# Redesigning a minibinder against endoribonuclease MazF

The target was endoribonuclease MazF from Bacillaceae: MTYKAKQGDIIYLDFNPQKGREQRERRPAIIVSNNFFNQLSNLALVCPISNVNSDFPLNVILDKHTKTKGSVLCQHLKSLDLFERNASFIERIPDHLMQEVLNIIHSEF

The starting binder: GIYEAAFVVKSKKDLEEAIEEVFKHAKNGKILIILVFPKTGKLLPVKLDPSDDIKKALEKIEKKLKENGLTLEQFLAQASSSSQ

Predicted complex (target, then binder):
């Protein structure tokens, strides 16, 4: 069954699909694009989730209410094809964290 | 809440419909429209006010495109050129 993208989903996907299977990097990310956009194609806007230690973070730290650990890298917004990247669903982010992510993304511009 | 919208559209009519859909869901939120260039992955953000109407929204989008050396027609052509 093909994954259908929804805003607020935390997913796993391939960030380097051109590399061989043994060198593929599957990393978590959060879908920030709205559901209208997500239905137009396999494209979605995502922010990576990483354990990056940054002195200038526009990051949202995932708390104990998520299985996924790390920080949402709000400044690393990307447009990716979720089918080409083999996206799979992990969990939904709590609403209050999603609002924080969206507020930061909005303020960046 | 906040309503973030990003879209790839093939015509001015599809763009207008996408904007109308955003306004239906963005009653009390902040609106960020992100124009997506599928071939390059370039993202061009446009902030909208919840009180804007469709005409004002289009004006803001066209202004942002003009600041980047593009017309609305050029953006739409780039968005649809992969459909053959």

Every structure and binding change here was computed by prediction, not measured.

## Glutamate 4 to isoleucine, alanine 6 to glycine

The predicted effect of these binder substitutions on binding was neutral. On the first strand, Ile4 kept a backbone hydrogen bond to the target's Asn34 and added contact with Ile105, while Gly6 nearly lost touch with the target's Phe37 and Leu45. Gain and loss may have cancelled, and the starting design remained the incumbent.

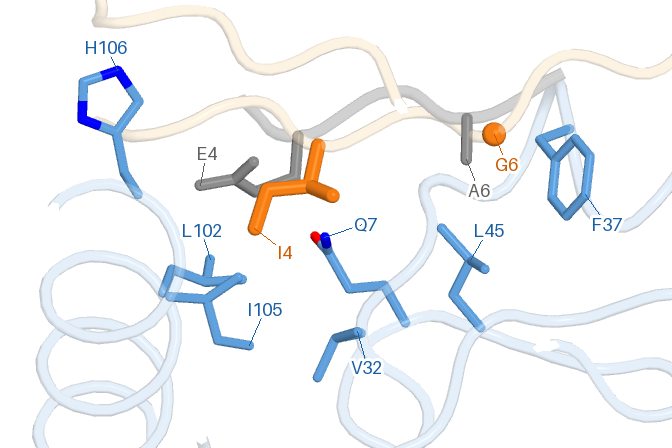
Ile4 and Gly6 near the target's Phe37, Leu45 and Ile105, with old side chains gray, new ones orange and target residues blue. Throughout, dashed lines are the polar contacts of just the one model drawn; the text counts only contacts that most of the models share.

## Glutamate 4 to phenylalanine, aspartate 14 to glutamate

What this pair produced was tighter predicted binding. Glu4 had rested against the target's Leu102; Phe4 also reached Val32, Ser33 and Leu45, a largely hydrophobic patch suited to an aromatic ring. Helical position 14 made no lasting target contact in either form, so Phe4 was the likelier cause, though not tested alone. This mutant became the incumbent.

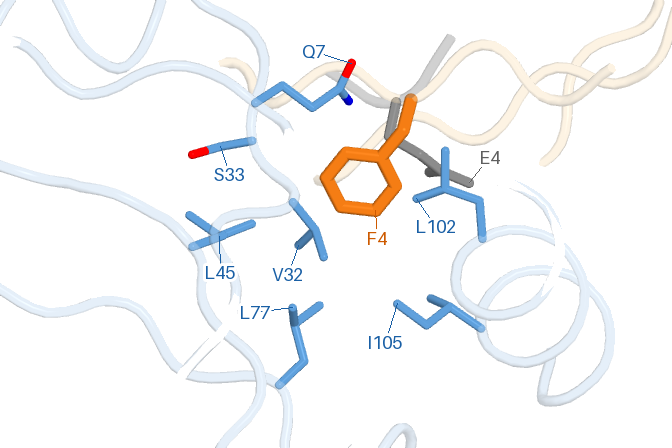
Glu4 to Phe beside the target's Val32, Ser33, Leu45 and Leu102.

## Phenylalanine 4 to glutamate, isoleucine 34 to proline

Compared with the incumbent, this mutant gave far looser predicted binding, with no reliable placement on the target. It surrendered the ring and altered second-strand Ile34, which had touched the target's Leu45 and Leu77. The starting design had tolerated Glu4, so proline, which disrupts strand hydrogen bonding, probably contributed.

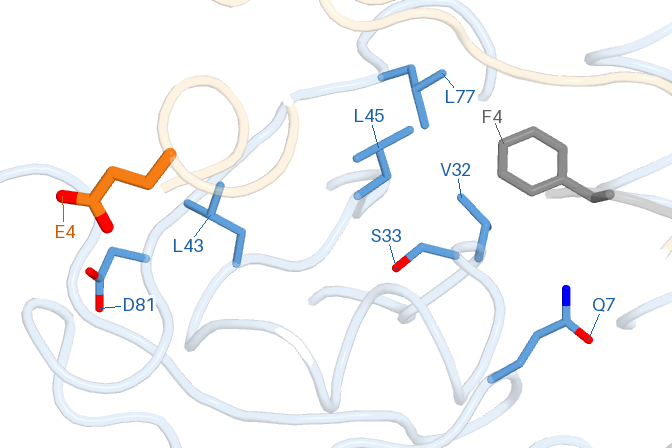
Phe4 to Glu, overlaid on the earlier pose, near the target's Val32, Leu45 and Leu77.

## Alanine 5 to glutamate, lysine 47 to asparagine

These substitutions were strongly unfavorable for predicted binding, leaving the pose uncertain. Ala5 had only grazed the target's Asn34, but third-strand Lys47 had lain against the target's His106 and Phe109 and hydrogen-bonded to the His106 backbone. Asparagine may have been too short, or the new charge at 5 unwelcome.

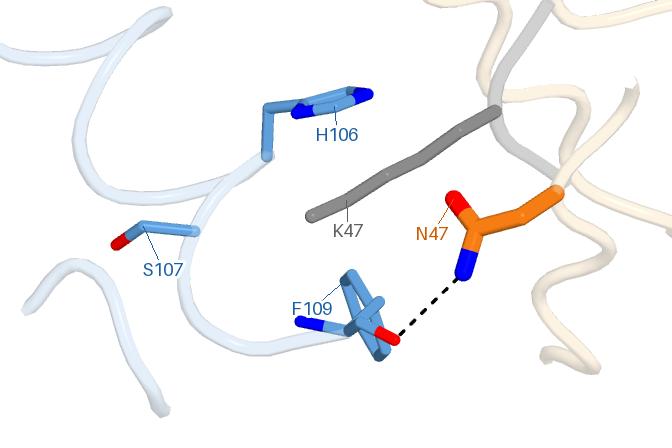
Lys47 to Asn beside the target's His106, Ser107 and Phe109.

## Leucine 32 to phenylalanine, leucine 43 to phenylalanine

The double-phenylalanine form was predicted to grip the target far less tightly, and no dependable complex emerged. The binder's second-strand Leu32 had nestled against the target's Ile105, His106 and Phe109, and its third-strand Leu43 against Leu77 and Lys78. Both sites stayed hydrophobic, suggesting that size or shape was the trouble.

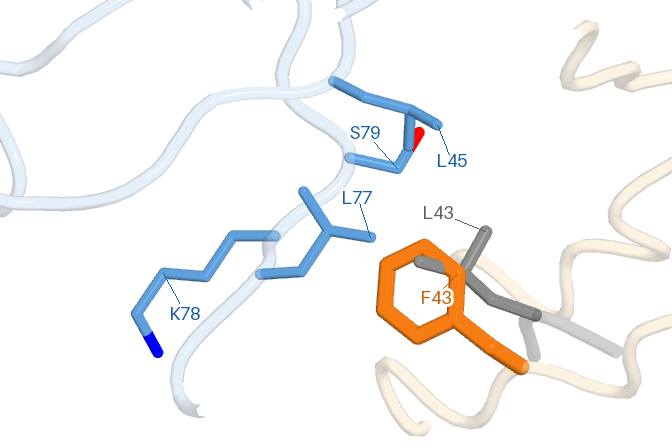
Binder Leu43 to Phe near the target's Leu45, Leu77 and Lys78.

## Leucine 32 to arginine, proline 45 to valine

The computed effect on binding was strongly negative, and the model could not place the binder convincingly. Both original residues had touched the target's Phe109. Arginine brought charge to a mostly nonpolar contact, while losing proline may have reshaped the third strand; either could have been responsible.

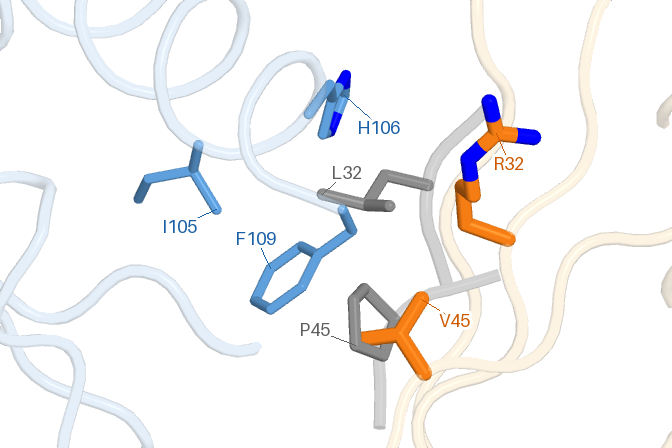
Leu32 to Arg and Pro45 to Val near the target's Ile105, His106 and Phe109.

## Leucine 43 to valine

What this lone substitution produced was weaker predicted binding. The binder's Val43 still touched the target's Leu77 but no longer Lys78, and the binder's Leu32 lost contact with the target's Phe109. Leucine's extra reach apparently helped seat the sheet, and the incumbent kept it.

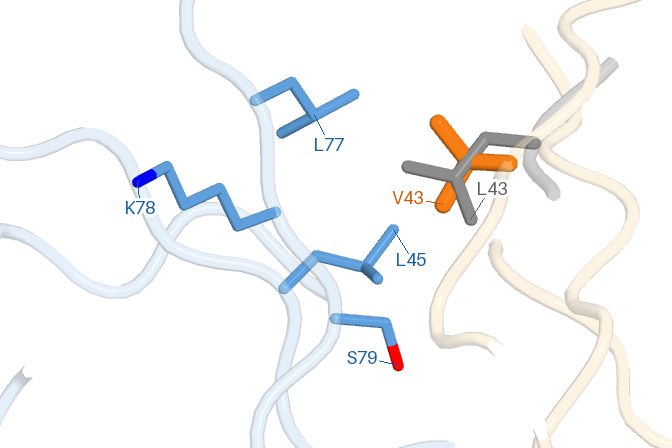
Binder Leu43 to Val beside the target's Leu77 and Lys78.

## Lysine 30 to glutamate, leucine 32 to alanine

Against the incumbent, this pair produced much looser computed binding and no trustworthy pose. Both second-strand residues had leaned on the target's His106. One substitution reversed a charge, and the other removed most of the side chain covering the target's Ile105 and Phe109; their effects could not be separated.

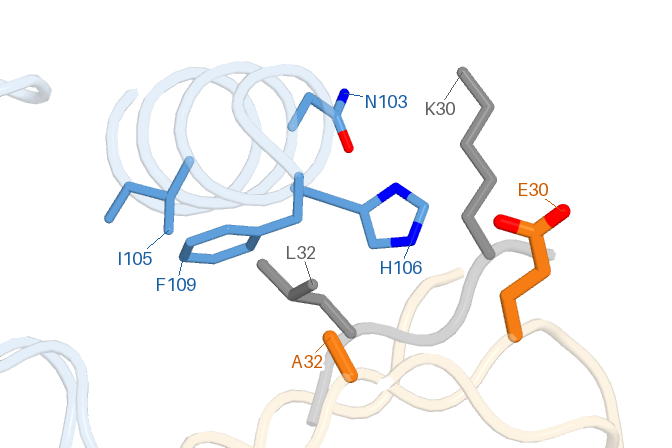
Lys30 to Glu and Leu32 to Ala near the target's Ile105, His106 and Phe109.

## Phenylalanine 4 to aspartate, leucine 32 to glutamine

This combination was highly unfavorable for modelled binding, with no clear docking position. It put polar groups at two hydrophobic contacts, facing the target's Val32 and Leu45 at one and Ile105 and Phe109 at the other. Burying them without hydrogen-bond partners would probably be costly.

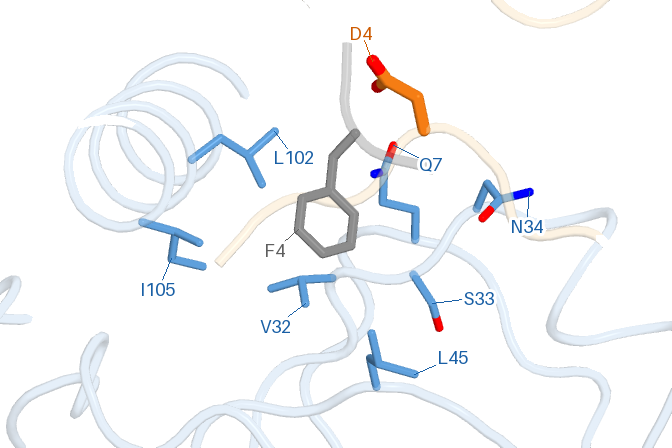
Phe4 to Asp, superimposed on the earlier pose, near the target's Val32, Leu45 and Leu102.

## Isoleucine 2 to valine, isoleucine 34 to methionine

The Val2/Met34 form was predicted to grip the target more tightly, and became the incumbent. At the start of the first strand, Val2 preserved isoleucine's contacts with the target's Leu102, Asn103 and His106, and its backbone hydrogen bond to Gln99. Met34 kept the target's Leu45 but released Leu77, which the binder's Phe4 picked up. Flexible methionine may have let the ring settle, though the contacts did not clearly explain the gain.

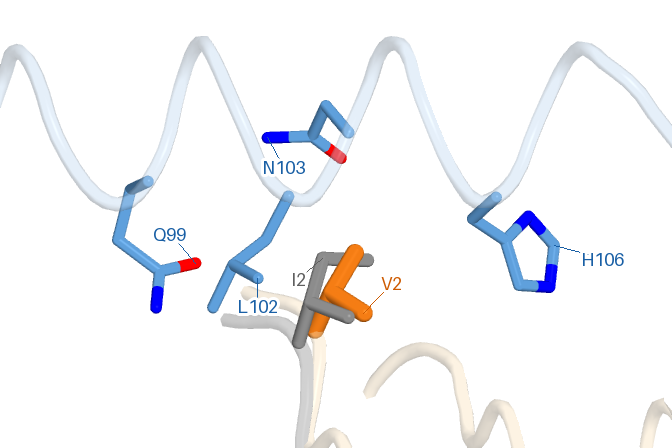
Ile2 to Val beside the target's Gln99, Leu102, Asn103 and His106.

## Leucine 32 to histidine, lysine 47 to threonine

The predicted effect on binding was sharply negative, and the binder's placement became unreliable. Both original side chains had met the target's His106 and Phe109. Histidine is more polar than leucine, and threonine probably could not reach the backbone that lysine had hydrogen-bonded, so either may have loosened this patch.

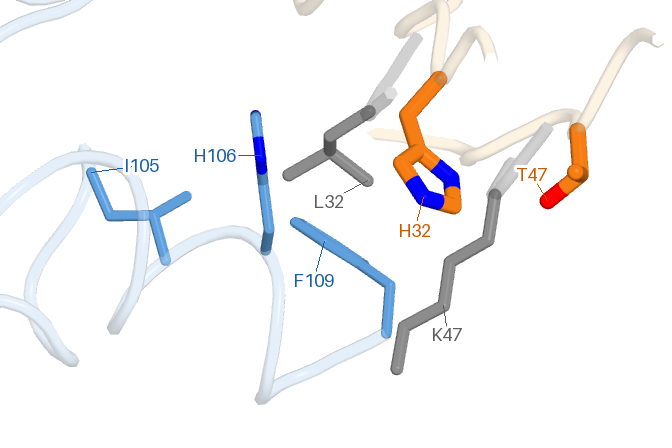
Leu32 to His and Lys47 to Thr near the target's Ile105, His106 and Phe109.

## Alanine 6 to leucine

What this substitution produced was tighter modelled binding, making it the new incumbent. Ala6 had touched the target's Phe37 and Leu45 and made a backbone hydrogen bond to Asn34. Leu6 instead lay against the target's Leu43, Ala44 and Leu45, apparently filling hydrophobic space that alanine left empty. Nearby, the binder's Tyr3 gained a hydrogen bond to the target's Asn34 and contact with Phe37, while Val2 lost its bond to the target's Gln99.

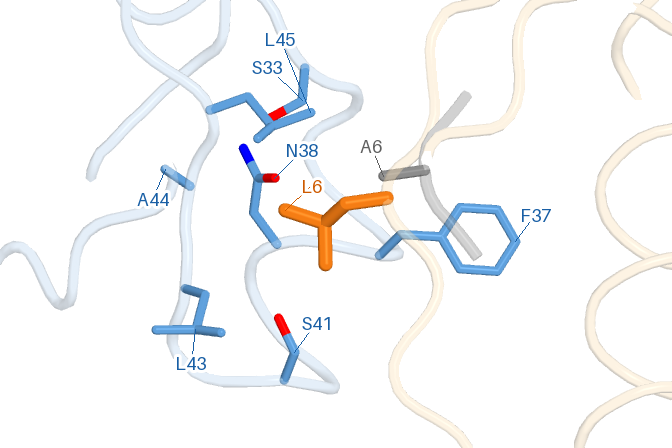
Ala6 to Leu beside the target's Phe37, Leu43, Ala44 and Leu45.

## Leucine 6 to isoleucine, leucine 43 to phenylalanine

Relative to the incumbent, this mutant produced far looser predicted binding. Ile6 traded the target's Ala44 for Phe37, while Phe43 added the target's Lys78 and Ser79 to Leu45 and Leu77. These contacts did not explain so large a drop, although isoleucine's different branching or the bulkier ring may have fitted poorly.

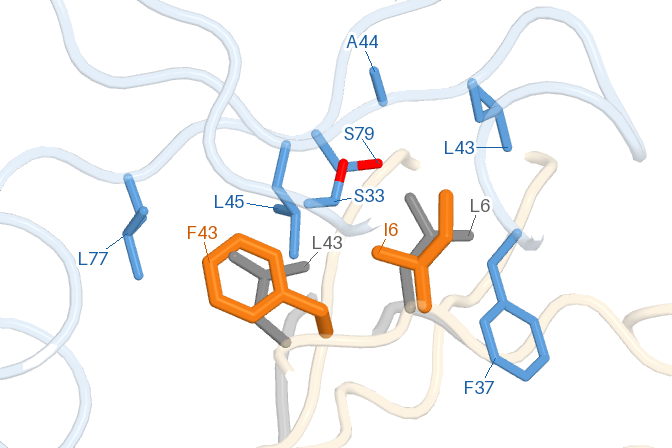
Binder Leu6 to Ile and Leu43 to Phe near the target's Phe37, Leu45 and Leu77.

## Phenylalanine 4 to isoleucine, leucine 6 to glycine

This pair was very unfavorable for computed binding. Ile4 kept the backbone hydrogen bond to the target's Asn34 but lost Val32, Leu45 and Leu77, and Gly6 only brushed the surface. The same two residues had matched the starting design, but here they replaced larger side chains that seemed to fill the site better.

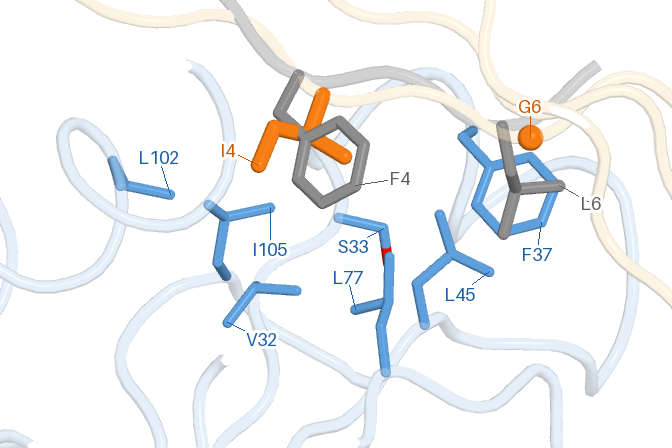
Phe4 to Ile and Leu6 to Gly near the target's Val32, Leu45 and Leu77.

## Phenylalanine 4 to histidine, glutamate 21 to alanine

The His4/Ala21 form was expected to grip the target much less tightly, and yielded no credible pose. Histidine offered a smaller, more polar ring to hydrophobic surroundings. On the first helix, alanine removed most of a side chain that had touched the target's Phe36 and Phe37, which may also have mattered.

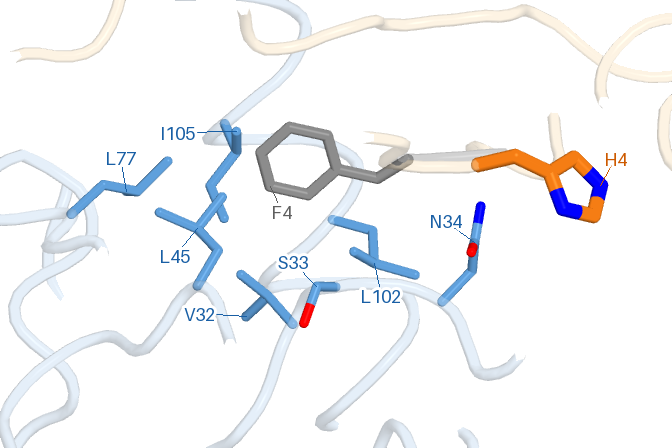
Phe4 to His near the target's Val32, Leu45, Leu77 and Leu102.

## Leucine 6 to lysine

The predicted effect of this substitution on binding was severely negative, with no settled position on the target. Lysine brought a charge to where leucine had met the target's Leu43, Ala44 and Leu45, a nonpolar surface that presumably could not compensate for burying it.

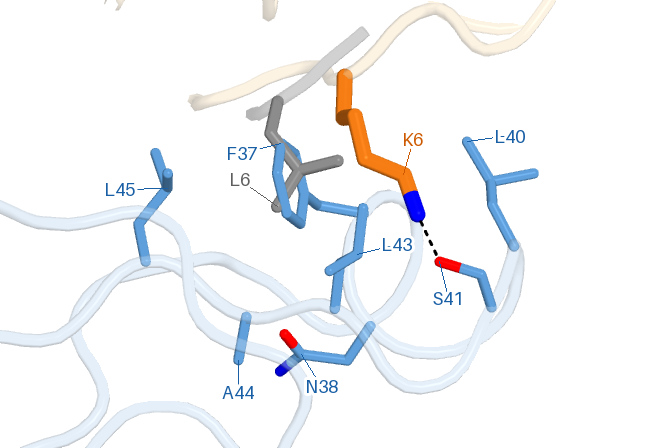
Leu6 to Lys near the target's Leu43, Ala44 and Leu45.

## What the predictions favor against MazF

The best design carried Val2, Phe4, Leu6, Glu14 and Met34, and was predicted to bind far better than the start, with a confidently modelled interface.

Its sequence: GVYFALFVVKSKKELEEAIEEVFKHAKNGKILIMLVFPKTGKLLPVKLDPSDDIKKALEKIEKKLKENGLTLEQFLAQASSSSQ

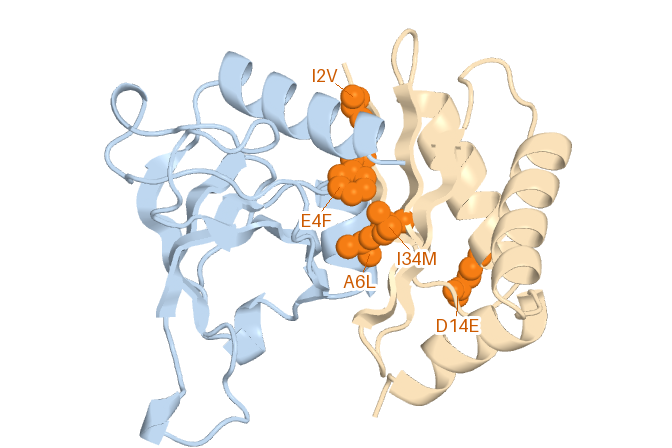
The whole final complex, with the target pale blue, the binder pale orange and side chains differing from the start as orange spheres.

The predictions favor a sheet whose hydrophobic side chains surround the target's Leu45. That means phenylalanine at binder position 4, spanning the target's Val32 to Ile105 patch with its backbone bonded to Asn34, and leucine at binder positions 6 and 43. Valine at 2 and methionine at 34 helped as a pair.

Against the target's His106 and Phe109, the predictions favor keeping the binder's Leu32 and long, hydrogen-bonding Lys47, along with Lys30 and Pro45. Every mutant altering these fared far worse, though always with two substitutions at once.

The clearest things to avoid are lysine at binder position 6 and shortening 43 to valine. Paired substitutions also warn against polar residues at 4 or 32, phenylalanine at 43 and proline at 34.